# Reading a Minibinder Interface on Futalosine Hydrolase, One Mutant at a Time

The target is futalosine hydrolase from a Chitinophagaceae bacterium, an enzyme of a bacterial route to menaquinone (vitamin K2). The binder is a minibinder of 66 residues. Every structure and every effect on binding described here is computed; nothing has been measured.

Target sequence: MYILLISSTENEISPTLSWLSSVNGVVNDHEVETLITGVGSTATTYALTRHLLWRTPELVIQAGIGGSFSWDLPPTSVAFINEEVIADLGAIDNGELSDIFDLGLAAEDEHPFTNRMLVNPNSESWKRFGLPFVRGATINCISSTPEQVQSIKNKYGPVIESMEGAALHYSCIMEQIPFIQLRGVSNFVGERDKSKWKMMEAIAGLNVKLKELLTEM

Starting binder sequence: RRLTFDEQVALYMKFGNQDFFDAMKNGDFDEDAVLEALDGDEELAEQFMDYMRKMYRDFFGDDFFY

Computed backbone of the complex, before any changes:
């Protein structure tokens, strides 16, 4: 199988990059190519879509860190994202977001959206790995105030916030390419005290699970 | 040579807490502890320290992102 592994930064998947280099990108007859897309949905959509058209993989895996909205998924947790919302695409009026679906700029079930979400159509095959499946929210400006955090929770009900998840889901649904998003939790969303972040432990746990997925596929 | 998968994971679990980053910022970090963890391998210790400095700049300095 030809697999494309993407991440926004080298730092987030550095252990896996070292391992893949040591085996010349071949794991159990899978060819694993890596692509560092840059930070955010704009860079990710550009880099990913160019690669998909240049050489189409049979599977895209996105690996990175994110923030959690949920006490059930604390820092160092690892989860799959089965559905993604775009949490900041719309208009703000009197501090309230009206998204593109509220504004009538897109229909709720217009491909690639299903009920306003970018849903992974192939999530069932990943359940055997025993990780939780949660809703992700993609945002360009990381949520920092209690008001921002609560507003996103109330409107979208996400569990994990990232800056790139929607780019993966949108591009792969449009191109009909199987995919999976894997996230390690570095912090609770809105936590401004960086001493409470567990960035490196989250990266370690993410990479342990990523190696397990690639080895057991 | 480069740090392996297992070496990186172990170092992240041992040294990757915020106290280590604060010590790096203040110039108080214990380089000898990192070197000892790598059995005295100065080249590997410097690879890890360079990675941690880059991580600090990219995620904890003025350049914050997921």
């Amino acid at each position: 199988m030809y697999i494309l592994l993407i991440s926004s930064t080298e730092n987030e998947i550095s252990p896996t990059l070292s391992w893949l280099s040591s085996v010349n990108g071949v794991v159990n007859d899978h060819e694993v190519e890596t692509l560092i897309t840059g930070v955010g949905s704009t860079a990710t959509t550009y880099a990913l879509t160019r690669h998909l058209l240049w050489r189409t993989p049979e599977l895209v895996i996105q690996a990175g860190i994110g923030g959690s909205f949920s006490w059930d998924l604390p820092p160092t947790s690892v989860a799959f994202i089965n559905e993604e919302v775009i949490a900041d695409l719309g208009a703000i009026d009197n501090g309230e977001l009206s998204d593109i679906f509220d504004l009538g700029l897109a229909a709720e079930d217009e491909h690639p959206f299903t009920n306003r979400m970018l849903v992974n159509p192939n999530s069932e095959s990943w359940k055997r790995f025993g990780l939780p499946f949660v809703r992700g929210a993609t945002i360009n400006c990381i949520s920092s105030t209690p008001e921002q955090v609560q507003s996103i929770k109330n409107k979208y009900g996400p569990v994990i916030e990232s800056m790139e998840g929607a780019a993966l889901h949108y591009s792969c649904i449009m191109e009909q390419i199987p995919f999976i998003q894997l996230r390690g939790v570095s912090n609770f969303v809105g936590e401004r005290d960086k001493s409470k972040w567990k960035m490196m432990e989250a990266i370690a746990g993410l990479n342990v699970k990523l190696k397990e997925l690639l080895t057991e596929m | 040579r480069r740090l392996t998968f297992d070496e990186q994971v172990a170092l992240y679990m041992k040294f990757g807490n915020q106290d280590f980053f604060d010590a790096m910022k203040n110039g108080d970090f214990d380089e000898d502890a990192v070197l000892e963890a790598l059995d005295g391998d100065e080249e590997l210790a410097e690879q890890f320290m360079d990675y941690m400095r880059k991580m600090y700049r990219d995620f904890f300095g003025d350049d914050f992102f997921y």

The site on the target is built mainly from two helical stretches. One runs from N11 to W19 and offers polar side chains (N11, S14, S18) beside P15 and W19. The other runs from K194 to K211 and offers a greasy strip (M199, M200, I203, A204, V208) flanked by charged residues. In the starting design, binder helix 1 lies across both stretches through F5, Q8, V9, Y12 and M13. Binder helix 4 adds Y51, M52, M55, D58, F59 and F60, and the C-terminal tail adds F64 and Y66. Each mutant below is compared with the baseline, the best design so far, which at first is the starting design.

1. What happens when F5L (helix 1), K54W (helix 4) and Y66F (C-terminal loop) enter the baseline together? Predicted affinity falls, and the baseline stays. The binder's F5 packs against the target's P15, T16, W19, N207, V208 and K211, while L5 keeps only P15, W19 and K211. W54 now packs on E10 and N11, which K54 hardly reaches, but F66 loses the whole patch that Y66 touches around the target's G66, G67 and E161. Leucine's smaller, non-aromatic side chain may fill the space near W19 less well, though three mutations share the result.

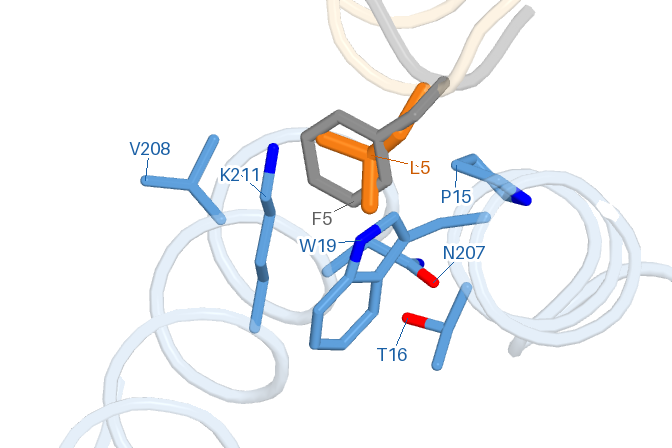
F5L on the binder, with the old side chain in gray, the new one in orange and the target's P15, T16, W19, N207, V208 and K211 in blue. The close-ups each come from a single predicted structure, whose polar contacts are dashed; the text follows the consensus of the predictions, so the two can differ.

2. Can a shorter side chain serve in the middle of helix 4, as in M55V? The mutation is computed to be about neutral, so the baseline is kept. Both M55 and V55 pack on the target's N11 and M200. Valine is smaller but still hydrophobic, which probably suffices beside a methionine.

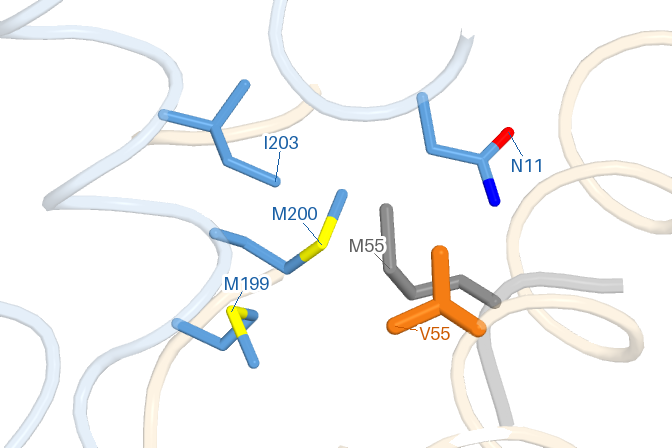
M55V on the binder, beside the target's N11, M199, M200 and I203.

3. How does the baseline take F5L, Y12R and Y66W at once? This mutant is predicted to be strongly deleterious and is dropped. The prediction gives no reliable placement of the mutant on the target, so its new contacts cannot be read. In the baseline, the binder's Y12 sits against the target's P15, M200, I203 and A204. A charged arginine is a plausible misfit in such largely nonpolar surroundings, but the three mutations cannot be separated.

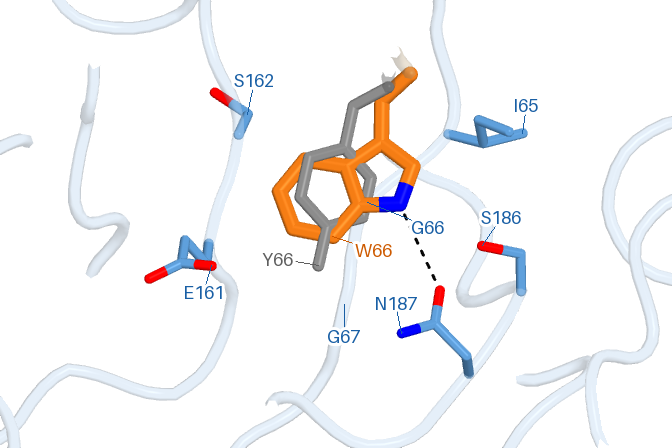
Y66W on the binder, near the target's I65, G66, G67, E161, S162, S186 and N187.

4. What if F5L is paired instead with G16A, near the end of helix 1, and F59M in helix 4? The combination is computed to be unfavorable, and the baseline is unchanged. L5 holds P15, W19, N207 and K211 of the target but gives up T16 and V208. A16 gains packing on M200 and E201, and M59 stays on M199 while its backbone adds a hydrogen bond to K194. The reduced packing at position 5 may outweigh these gains, though no single mutation can be blamed.

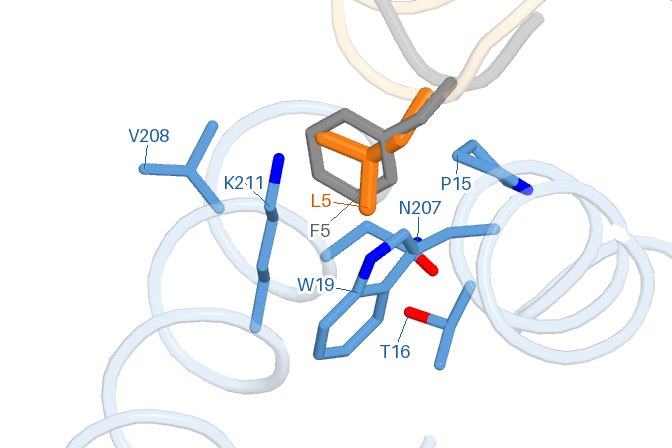
F5L on the binder, facing the target's P15, T16, W19, N207, V208 and K211.

5. Do F5Y, Q8L and F60Y, which shift polarity at three contact positions, help the baseline? Predicted affinity goes down, and the mutant is not carried forward. Y5 gains a hydrogen bond to the backbone of the target's N207 but loses T16 and V208. L8 still packs on P15, yet the hydrogen bonds from Q8 to S14 and S18 are gone, because leucine has no polar group to make them. Y60 keeps K194 and loses M199. The lost bonds at position 8 are a likely part of the cost, not a proven one.

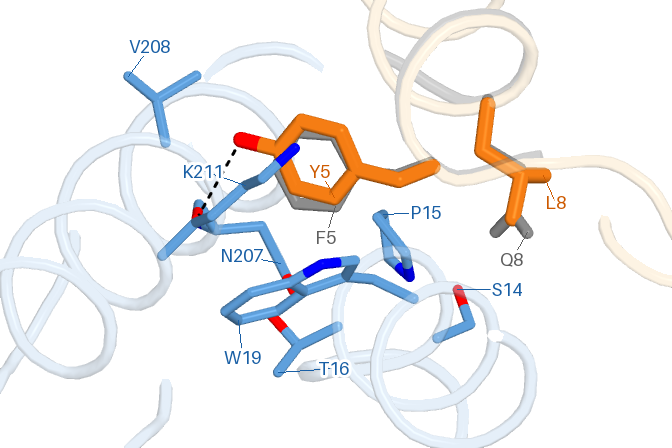
F5Y and Q8L on the binder, with the target's S14, P15, T16, W19, N207, V208 and K211.

6. What follows from making three positions more polar, with M13K in helix 1 and F64N and Y66Q in the tail? Predicted affinity rises, and this mutant becomes the new baseline. On paper it loses contacts: K13 keeps the target's A204 but not E201, N64 no longer packs on K194, and Q66 leaves the patch around G66 and E161. The contacts therefore do not explain the gain, and the three mutations share it. What they do suggest is that the tail's aromatic packing is dispensable.

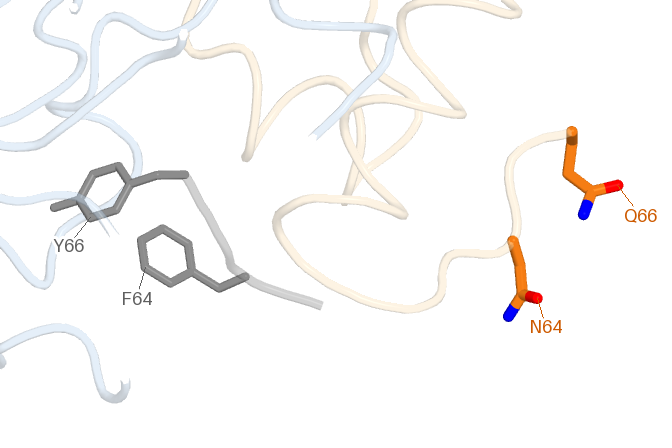
Y66Q and F64N in the binder's tail, with the old binder laid onto the new pose and no target residue close enough to be drawn.

7. How much rests on the ring at position 5, if F5A is made alone? The mutation is predicted to be deleterious, and the baseline stands. A5 touches only P15 and W19 of the target, where F5 also packs on T16, N207, V208 and K211. The backbone hydrogen bond from the binder's L3 to S18 disappears as well. Alanine is probably too small to fill the space that phenylalanine occupies.

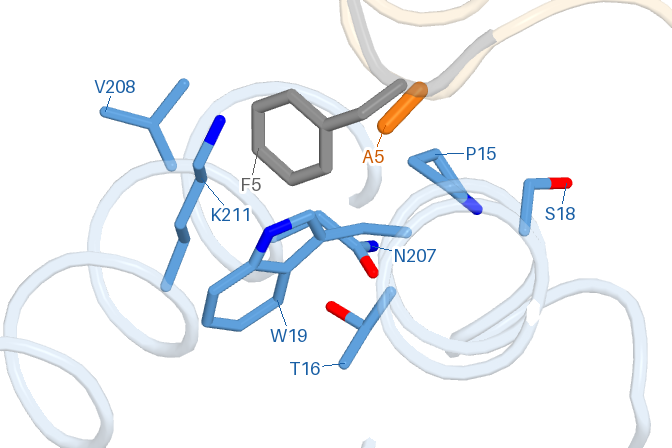
F5A on the binder, with the target's P15, T16, S18, W19, N207, V208 and K211.

8. What do D19T, in the loop after helix 1, and M55Q and F60Y, both in helix 4, do together? Predicted affinity drops sharply, and the baseline remains. The mutant has no trustworthy predicted pose, so only the old contacts can be discussed. The binder's M55 packs on the target's M199, M200 and I203, F60 packs on K194, W197 and M199, and D19 makes no steady contact. Putting a polar glutamine among hydrophobic side chains is a reasonable suspect, but the test does not isolate it.

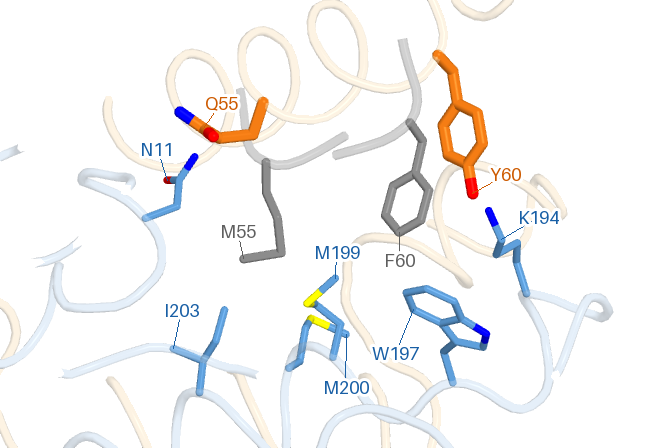
M55Q and F60Y, with the mutant laid onto the earlier design's pose beside the target's N11, K194, W197, M199, M200 and I203.

9. Can a charged side chain replace an aromatic one near the end of helix 4, as in F59K? The mutation is computed to be highly unfavorable, and the baseline holds. F59 packs on the target's E12, I65 and M199, while K59 keeps I65 and M199 but not E12. A charged lysine is likely a poor partner for isoleucine and methionine.

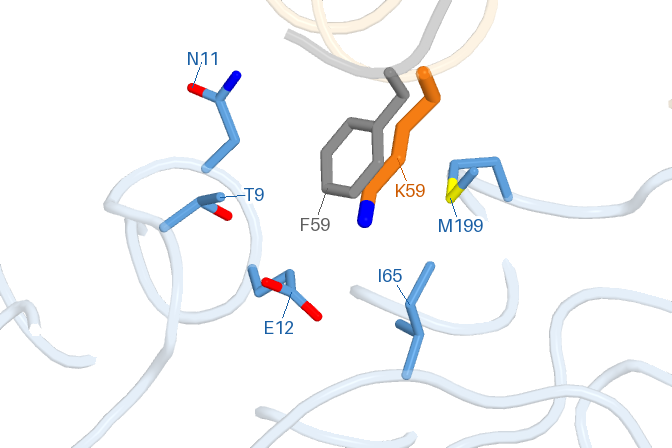
F59K on the binder, with the target's T9, N11, E12, I65 and M199.

10. What changes when the tyrosine in the middle of helix 1 becomes leucine, Y12L? The mutation is predicted to be beneficial, and the mutant replaces the baseline. L12 gives up P15 but packs on the target's M200, I203 and A204. Elsewhere, the binder's Y51 now packs on N11 and S14 and makes a hydrogen bond to the backbone of N11. A compact, purely hydrophobic side chain seems to suit this greasy strip.

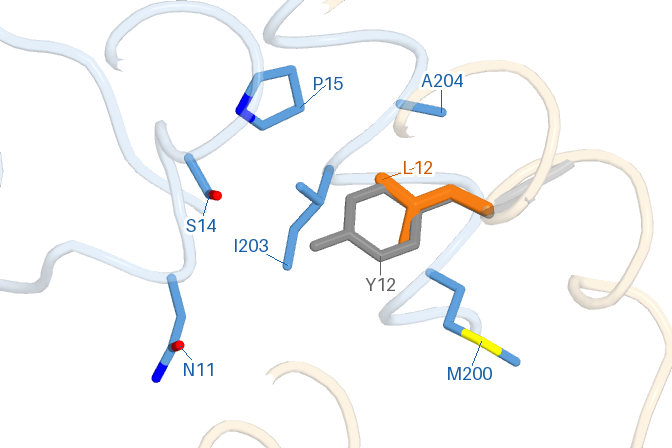
Y12L on the binder, with the target's N11, S14, P15, M200, I203 and A204.

11. Does a larger side chain at position 55 do more, as in M55F? Predicted affinity falls, and the baseline is retained. F55 reaches N11, M199, M200 and I203 of the target, whereas M55 packs on M199 and I203 only. The contact list would point the other way, so it does not explain the loss; the bulk of the ring may carry a cost that the list does not show.

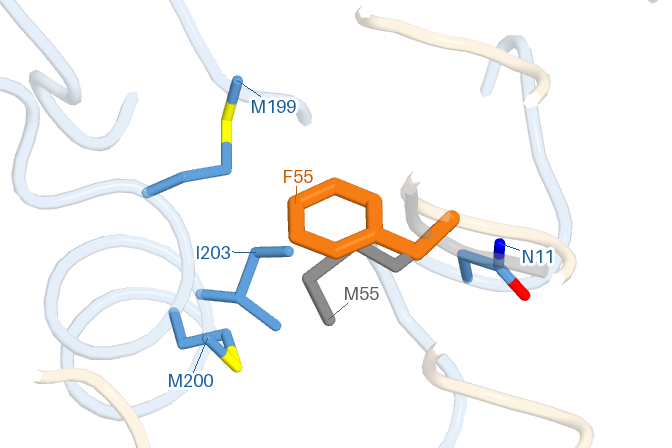
M55F on the binder, with the target's N11, M199, M200 and I203.

12. Is one added hydroxyl tolerated in the loop at position 29, as in F29Y? It is computed to be unfavorable, and the mutant is set aside. F29 packs on the target's M200, and Y29 makes no lasting contact. The binder's M55 picks up M200, but F21 loses K194 and K54 loses N11. The more polar tyrosine may be less at home against methionine.

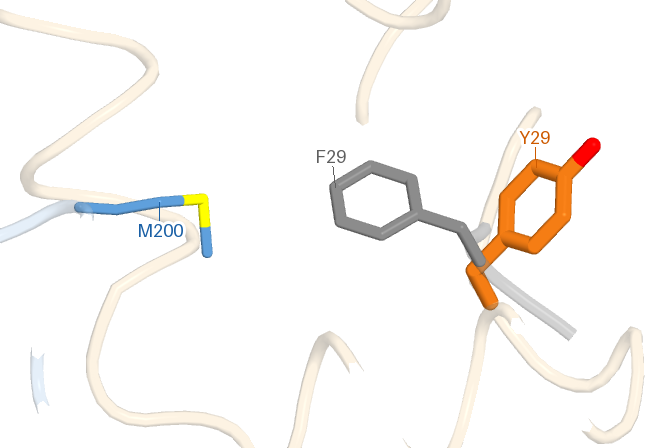
F29Y on the binder, beside the target's M200.

13. What does a much larger residue do in helix 1, with V9Y? The effect is predicted to be close to nil, so the baseline does not change. V9 packs on the target's P15 and V208, while Y9 trades P15 for A204 and keeps V208. The binder's F5 also gains V208. One small contact replaces another, which fits the flat result.

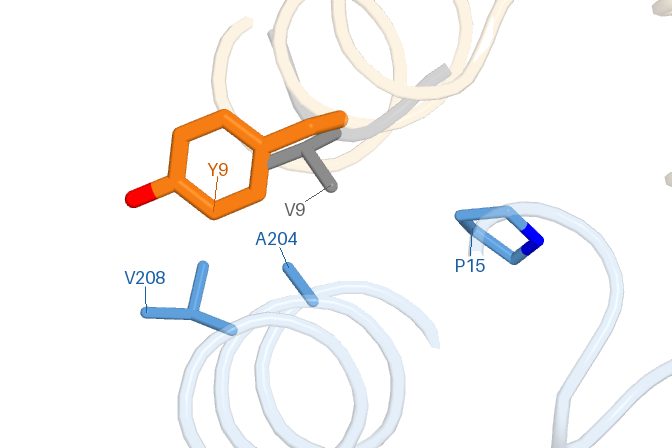
V9Y on the binder, with the target's P15, A204 and V208.

14. What comes of combining D6N and L12N in helix 1 with F20L in helix 2? The mutant is predicted to be far weaker, and the baseline survives. Its placement on the target is too uncertain to interpret. In the baseline, L12 packs on the target's M200, I203 and A204, F20 packs on M200, and D6 hardly meets K211. Polar asparagine is a likely mismatch for the greasy strip, but its share of the loss is unknown.

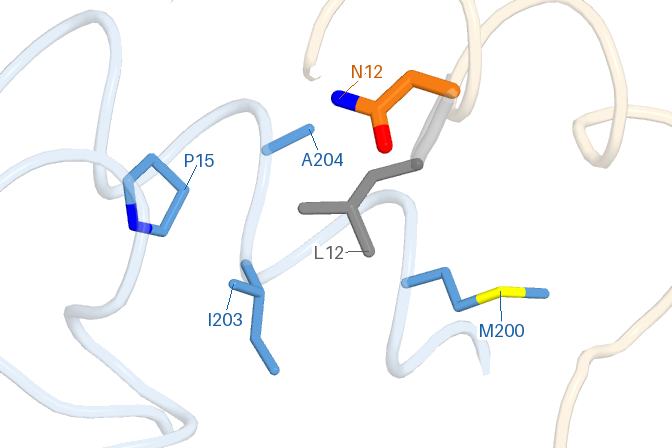
L12N, with the mutant laid onto the earlier design's pose beside the target's P15, M200, I203 and A204.

15. How much does the hydroxyl of helix 4's tyrosine matter, if Y51F removes it? Predicted affinity declines, and the baseline stays in place. F51 still packs on the target's N11 and S14, but the hydrogen bond to the backbone of N11 is gone, since phenylalanine cannot make one. M55's new packing on M200 does not appear to compensate.

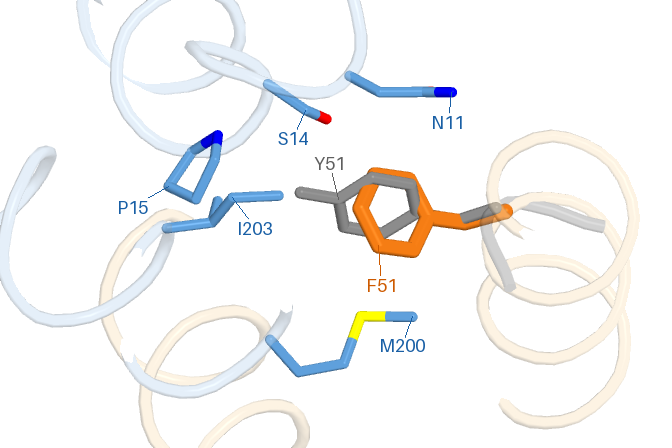
Y51F on the binder, with the target's N11, S14, P15, M200 and I203.

The best design overall is therefore the Y12L mutant, which also carries M13K, F64N and Y66Q. It is predicted to bind far better than the starting design.

Final binder sequence: RRLTFDEQVALLKKFGNQDFFDAMKNGDFDEDAVLEALDGDEELAEQFMDYMRKMYRDFFGDDNFQ

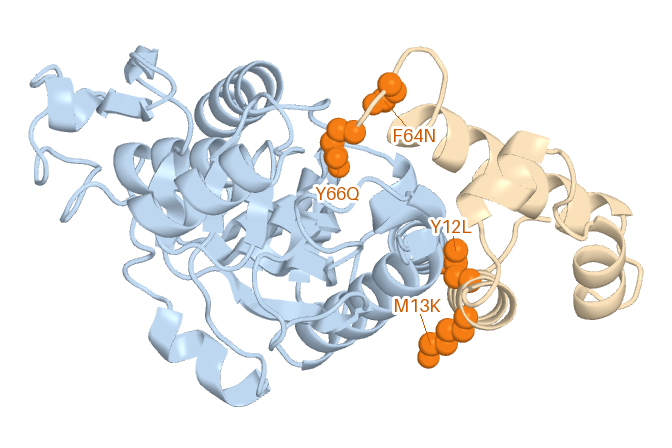
The whole final complex, with the target in pale blue, the binder in pale orange and the side chains that differ from the start as orange spheres.

What does this target want from a binder? The predictions favor a hydrophobic helix 1 laid against P15, W19 and the M200 to V208 strip. Position 5 calls for phenylalanine: alanine alone is predicted to be worse, and leucine and tyrosine appear only in losing combinations. Position 12 prefers leucine to tyrosine, while arginine and asparagine occur only in mutants that fare far worse. Position 9 accepts valine or tyrosine.

On helix 4, the predictions favor tyrosine at 51, whose hydrogen bond to N11 seems worth keeping, and a medium-sized hydrophobic residue at 55, where methionine and valine score alike and phenylalanine does worse. Position 59 should stay hydrophobic, since lysine there is strongly unfavorable. Phenylalanine at 29 is also favored over tyrosine. Keeping glutamine at 8, with its hydrogen bonds to S14 and S18, looks sensible, though its replacement is tested only in company.

The things to avoid are charge or polarity facing the methionines and isoleucine, and trimming the ring at position 5. Lysine at 13 and polar residues at 64 and 66 come with a predicted gain, but as a set, so their separate worth remains open.